The target is RNase P component 2 from Archaea, a protein subunit of the enzyme that trims precursor tRNAs. The site spans a helix and nearby strands and loops, and the binder is an 80-residue minibinder.

Target sequence: MGVKEFRHRYIVFEIDAPRAIERWELIKEFQRRASQMGLDQSDEIRPWLTAFQTNRGILRCSHCDKDKAIELLTSISEVGDDRVKISISTITTSGTIRKAKESL

Starting binder: SKEDRKVLRLLKFAIAYRAMAKKREKYLSIDEVKAYIVMFEEMEATVKGLKPDDDELKQKALNVIAMAIKDNKDLLKAKQ

The predicted pose of the binder on its target:
Amino acid sequence: MGVKEFRHRYIVFEIDAPRAIERWELIKEFQRRASQMGLDQSDEIRPWLTAFQTNRGILRCSHCDKDKAIELLTSISEVGDDRVKISISTITTSGTIRKAKESL
Amino acid sequence: SKEDRKVLRLLKFAIAYRAMAKKREKYLSIDEVKAYIVMFEEMEATVKGLKPDDDELKQKALNVIAMAIKDNKDLLKAKQ
Repeated sequence: MGVKEFRHRYIVFEIDAPRAIERWELIKEFQRRASQMGLDQSDEIRPWLTAFQTNRGILRCSHCDKDKAIELLTSISEVGDDRVKISISTITTSGTIRKAKESL
Repeated sequence: SKEDRKVLRLLKFAIAYRAMAKKREKYLSIDEVKAYIVMFEEMEATVKGLKPDDDELKQKALNVIAMAIKDNKDLLKAKQ
């Protein structure tokens, strides 16, 4: 009996926005969207913001959920209580956090 | 004022996310707990730098954020 191997993917993304976006605003919107998409049903598959600075970040997800995690990121068009309009695009994906951090 | 409104938004977020982390504490990984601590510490720095007219609101926000940080640092120690 084999043990299922957990592998992560790290999605580097960039936000185009009219103002700097704070981490807490982004996490709030990520959590809301993940819930809408059913991606918060298991701690093991839940997307996670592992790094964020200067409107670039790294979202960790299961390798099986890479496409869904990209959909989550690119579907977000507003953040914050002021509902500022944003656009999130992916820059690259990586199997390691070290490689992903090179794109920050 | 604009800064009073931002402090209030940060207070509401801190209350909600402190409660969420507590509700999920058995399921949070060490990395997730560390990420909560980073987020609350950034929020603390933000509130400390704001100059709202309502000083009691600012102090309330700082108190809630401090408790959230303590909760999650204690949880981190328990998981290690």

All structures and effects described here come from modelling, and none has been measured.

## Variant 1

What does V38I, in the binder's second helix, do?

Prediction: Computed binding is essentially unchanged. Neither design settles into a reliable pose, so contacts offer no explanation. The starting design remains the current lead.

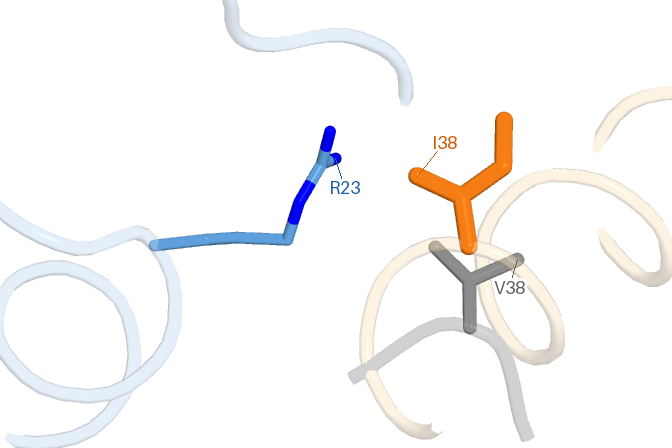
V38I near target Arg23, with the old side chain gray, the new one orange and target residues blue. Only one of the repeated predictions is pictured each time, with dashes for its possible hydrogen bonds; only those that persist from model to model count as bonds in the text.

## Variant 2

How does T46S, in the same helix, affect binding?

Prediction: The variant is predicted to bind more tightly and becomes the current lead. A defined pose emerges, with Ser46 hydrogen-bonding to target Glu22. Removing threonine's methyl group may give the hydroxyl room to approach.

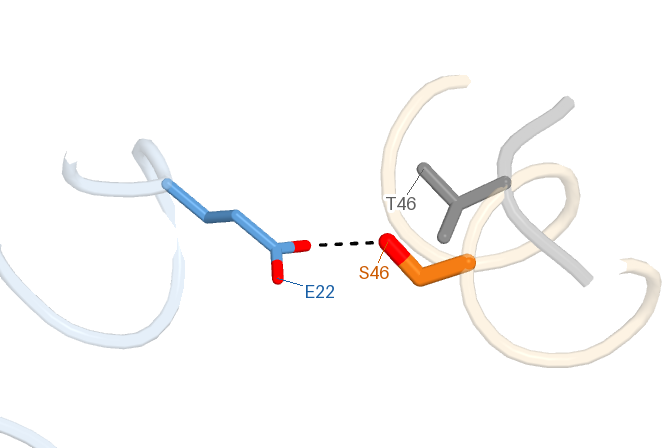
T46S with target Glu22.

## Variant 3

What follows from L10N+E32H?

Prediction: The pair is computed to be highly unfavorable, leaving no reliable pose. In the current lead, first-helix Leu10 rests against target Trp24, while second-helix Glu32 touches target Trp48 and forms a salt bridge with Arg60. Losing either the hydrophobic contact or the charge could be responsible.

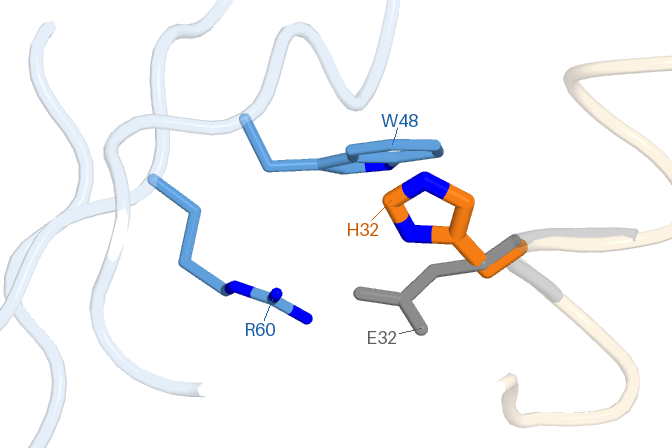
E32H overlaid on the earlier pose, with target Trp48 and Arg60.

## Variant 4

How does F13H+M20E+R24L, all in the first helix, fare?

Prediction: Much weaker binding is predicted, with no settled pose. Binder Phe13 had nestled against target Trp24, Ile27 and Lys28, a surface that polar histidine may suit poorly. Binder Met20 only grazed target Arg46, and binder Arg24 lay near that same positive charge. Any relief from repulsion evidently fails to compensate.

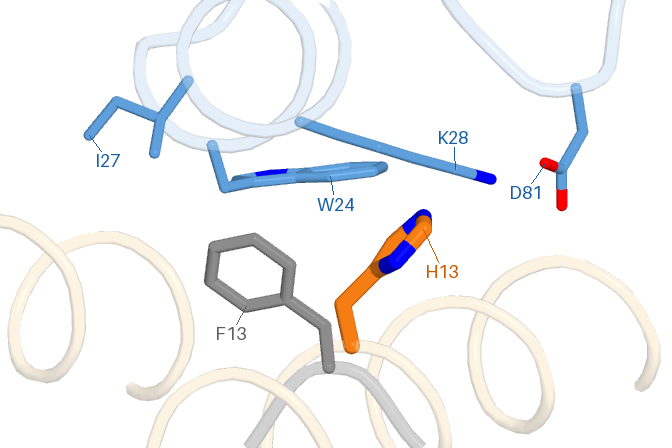
F13H with target Trp24, Ile27, Lys28 and Asp81.

## Variant 5

What is the effect of Y27T+E42Y?

Prediction: This variant is predicted to bind far more weakly, and its placement becomes uncertain. First-helix Tyr27 had leaned on target Asp43 and Glu44, and second-helix Glu42 had lain along target Arg23, forming a salt bridge. Threonine has less reach and tyrosine lacks the charge, so either could matter.

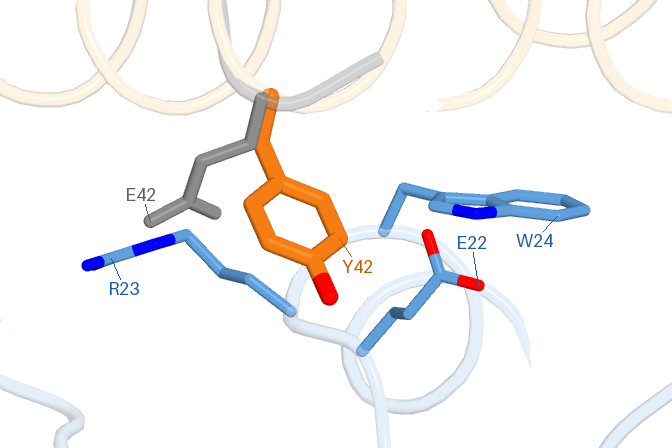
E42Y overlaid on the earlier pose, with target Glu22, Arg23 and Trp24.

## Variant 6

What happens with F13A?

Prediction: The mutation is computed to be unfavorable. Ala13 still touches target Trp24 but cannot reach Ile27 or Lys28. Binder Tyr17 gains contact with Trp24 and hydrogen bonds to the target backbone at Trp24 and Lys28, and binder Arg24 no longer crowds target Arg46. These adjustments apparently do not replace the ring's packing.

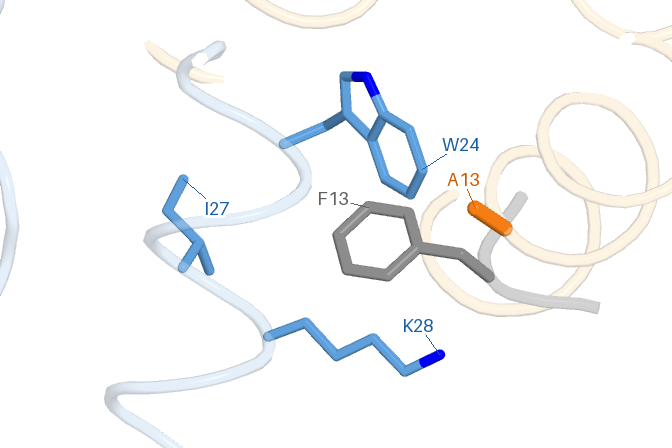
F13A with target Trp24, Ile27 and Lys28.

## Variant 7

How does K6S+F13E compare with the current lead?

Prediction: Predicted binding is much weaker, and no dependable pose remains. First-helix Lys6 had formed a salt bridge with target Glu22, which serine cannot do. Glu13 puts a charge where phenylalanine met largely nonpolar surface. Both are plausible costs.

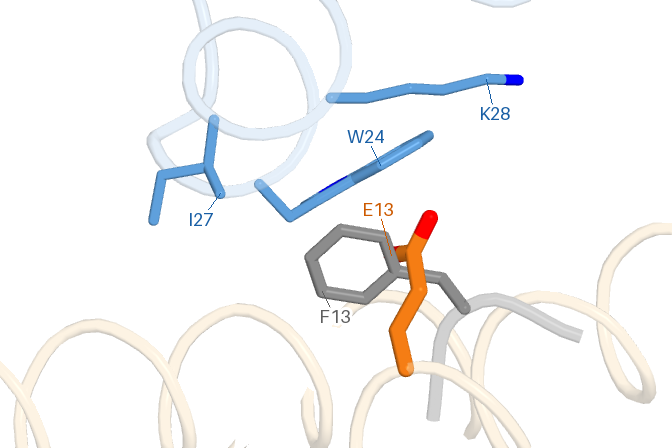
F13E with target Trp24, Ile27 and Lys28.

## Variant 8

What does Y27T do alone?

Prediction: It is computed to be strongly unfavorable, with no reliable pose, so it could account for variant 5 without E42Y. Short, branched threonine may lose tyrosine's contacts with target Asp43 and Glu44, or fit the helix poorly.

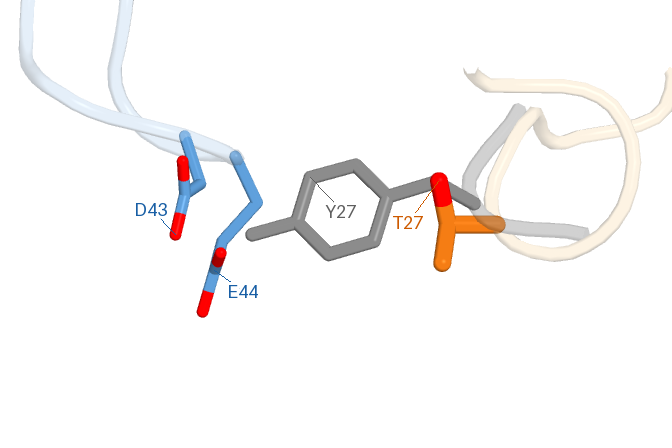
Y27T overlaid on the earlier pose, with target Asp43 and Glu44.

## Variant 9

What comes of R9E+Y27D+E32K?

Prediction: The variant is predicted to bind far more weakly and has no clear pose. First-helix Arg9 had paired with target Asp81, despite lying near positive Lys28. In the earlier pose, the new Glu9 would face target Asp81, Asp27 would face Asp43 and Glu44, and Lys32 would face Arg60. Repulsion could arise at any of the three.

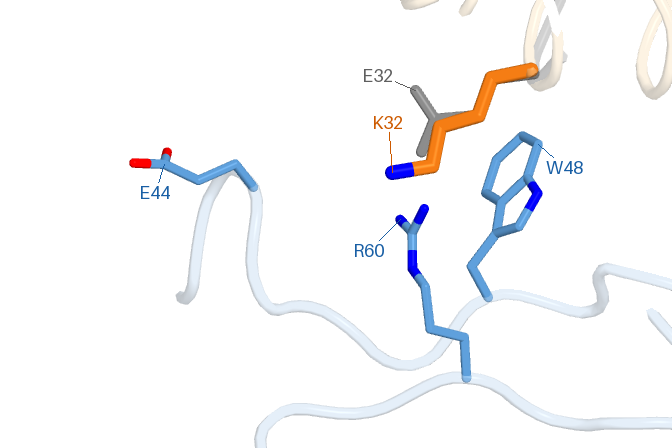
E32K overlaid on the earlier pose, with target Glu44, Trp48 and Arg60.

## Variant 10

What results from L10I+F13L?

Prediction: Together they are computed to be very unfavorable, and the pose becomes uncertain. Binder Leu10 and Phe13 both lay against target Trp24, with Phe13 also reaching Ile27 and Lys28. The replacements remain hydrophobic, which suggests that shape matters too.

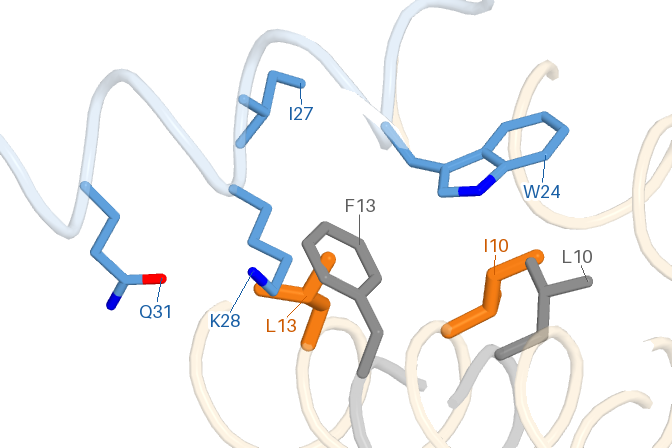
F13L and L10I with target Trp24, Ile27, Lys28 and Gln31.

## Variant 11

How does L10M affect binding?

Prediction: Much tighter binding is predicted, making this the current lead. Met10 rests on target Trp24 just as leucine did, so the contacts alone do not explain the gain. Methionine's flexible, sulfur-containing chain may fit the ring more closely.

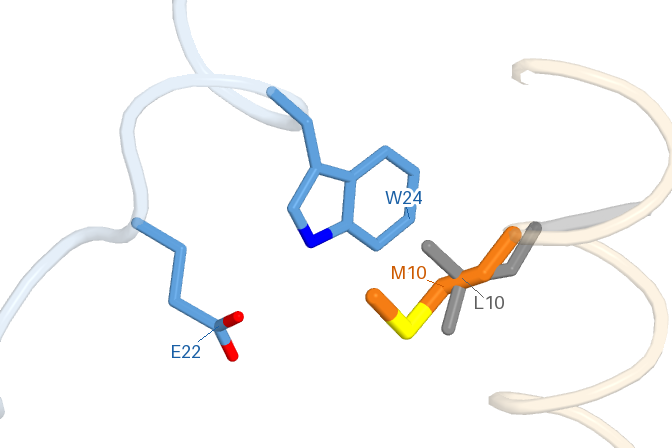
L10M with target Glu22 and Trp24.

## Variant 12

What does K6R+Y17Q+Y27K do?

Prediction: The combination is computed to be favorable, and all three mutations enter the current lead. Where Lys6 paired only with target Glu22, Arg6 bridges Glu22, Glu25 and Asp81, though it approaches positive Arg19 and binder Arg5 and Arg9 lose their bridges to Asp81. Position 17 trades packing against target Ile27 for a hydrogen bond to Gln31. Tyr27 by now only brushes target Asp43, as does Lys27. The new polar contacts probably help, but no mutation is isolated.

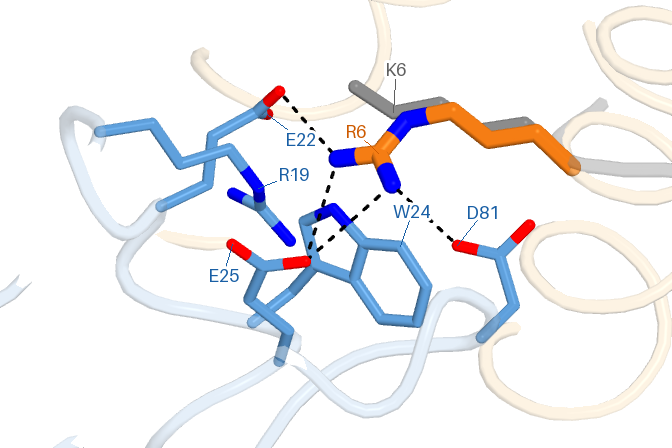
K6R with target Arg19, Glu22, Trp24, Glu25 and Asp81.

## Variant 13

How does M10R+M20F+E32L fare?

Prediction: It is predicted to bind much more weakly. The pose changes, and none of the new residues keeps steady contact with the target. Binder Met20 had only skimmed target Gln31, so losing Met10 against target Trp24, or Glu32 against Trp48 and Arg60, seems the likelier cause.

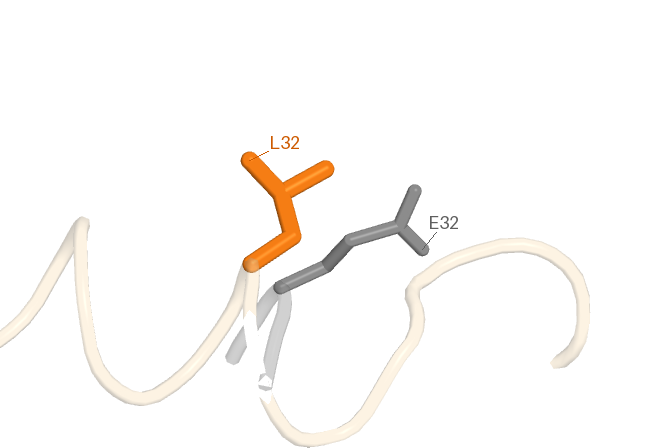
E32L, with the old binder overlaid on the new pose and no target residue near enough to draw.

## Variant 14

What follows from R6Q+Q17M?

Prediction: Weaker binding is predicted. Neutral Gln6 gives up the salt bridges to target Glu22, Glu25 and Asp81 and merely grazes Trp24. Met17 touches target Gln31 but loses the hydrogen bond. Binder Arg9 regains its bridge to Asp81, apparently too little to offset these losses.

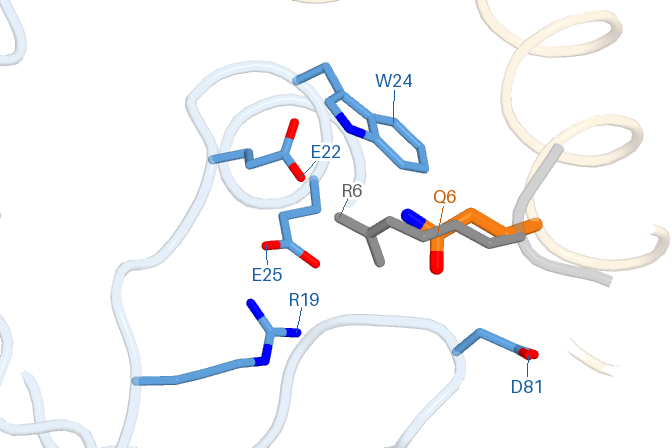
R6Q with target Arg19, Glu22, Trp24, Glu25 and Asp81.

## Variant 15

What is the effect of A35D+V38I, in the second helix?

Prediction: The variant is predicted to bind more tightly and becomes the current lead. Asp35 keeps alanine's contact with target Trp48 and adds a hydrogen bond to it. Ile38 lies against target Arg23, which valine scarcely reached. Either may contribute, since V38I was neutral only in a design lacking a defined pose.

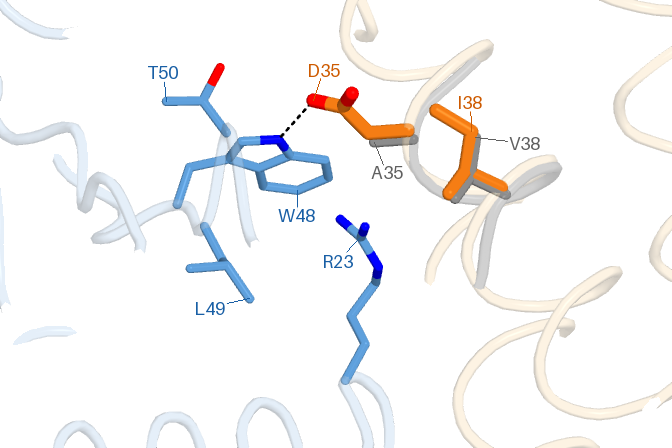
A35D and V38I with target Arg23, Trp48, Leu49 and Thr50.

## Variant 16

What happens with E32A?

Prediction: The mutation is computed to be highly unfavorable and is not kept. Ala32 loses the salt bridge to target Arg60 and hardly reaches Trp48. Glutamate's charge and length probably both matter, consistent with variants 3, 9 and 13.

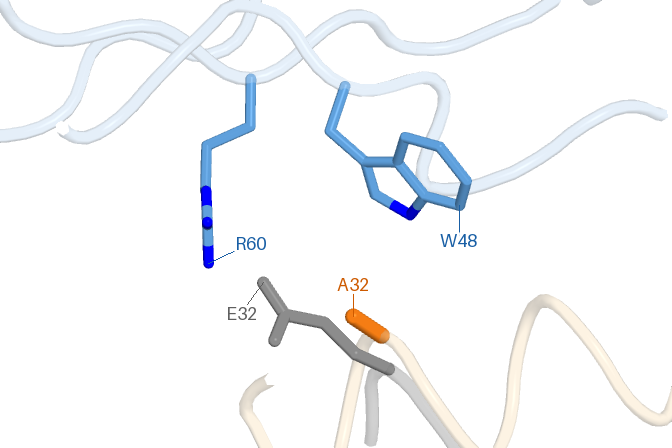
E32A with target Trp48 and Arg60.

## What the target wants

The best design overall is variant 15, carrying K6R+L10M+Y17Q+Y27K+A35D+V38I+T46S. It has a confidently modelled interface and is predicted to bind far more tightly than the starting design.

Final binder: SKEDRRVLRMLKFAIAQRAMAKKREKKLSIDEVKDYIIMFEEMEASVKGLKPDDDELKQKALNVIAMAIKDNKDLLKAKQ

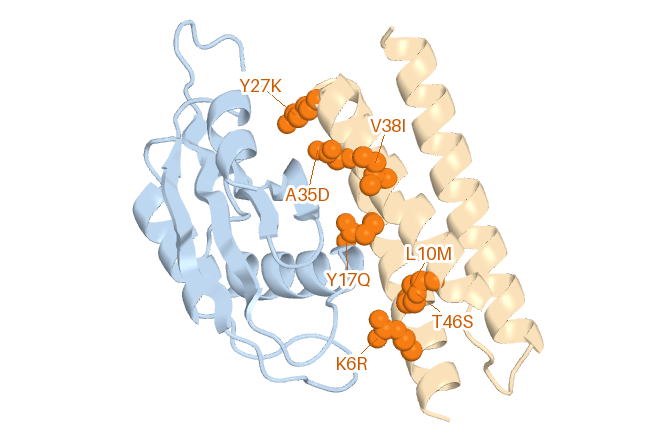
The final complex, with the target pale blue, the binder pale orange and side chains that differ from the start as orange spheres.

The predictions favor a hydrophobic center around target Trp24 and Ile27. Binder Met10 and Phe13 have the clearest support from single mutations, while Met39 and Met43 also pack there but were never varied.

Around that center, they favor matched charges and hydrogen bonds. Binder Glu32 pairs with target Arg60 and joins Asp35 and Tyr36 against Trp48, and the small Ser46 bonds to target Glu22. Less directly supported are binder Arg6 at target Glu22, Glu25 and Asp81, Gln17 at Gln31, and Ile38 and Glu42 along Arg23.

The predictions argue against shrinking Phe13, removing the acid at position 32, or placing threonine at position 27, although lysine is accommodated there in a later combination. Designs with polar or charged residues at binder positions 10 or 13 also fare poorly, though always alongside other mutations.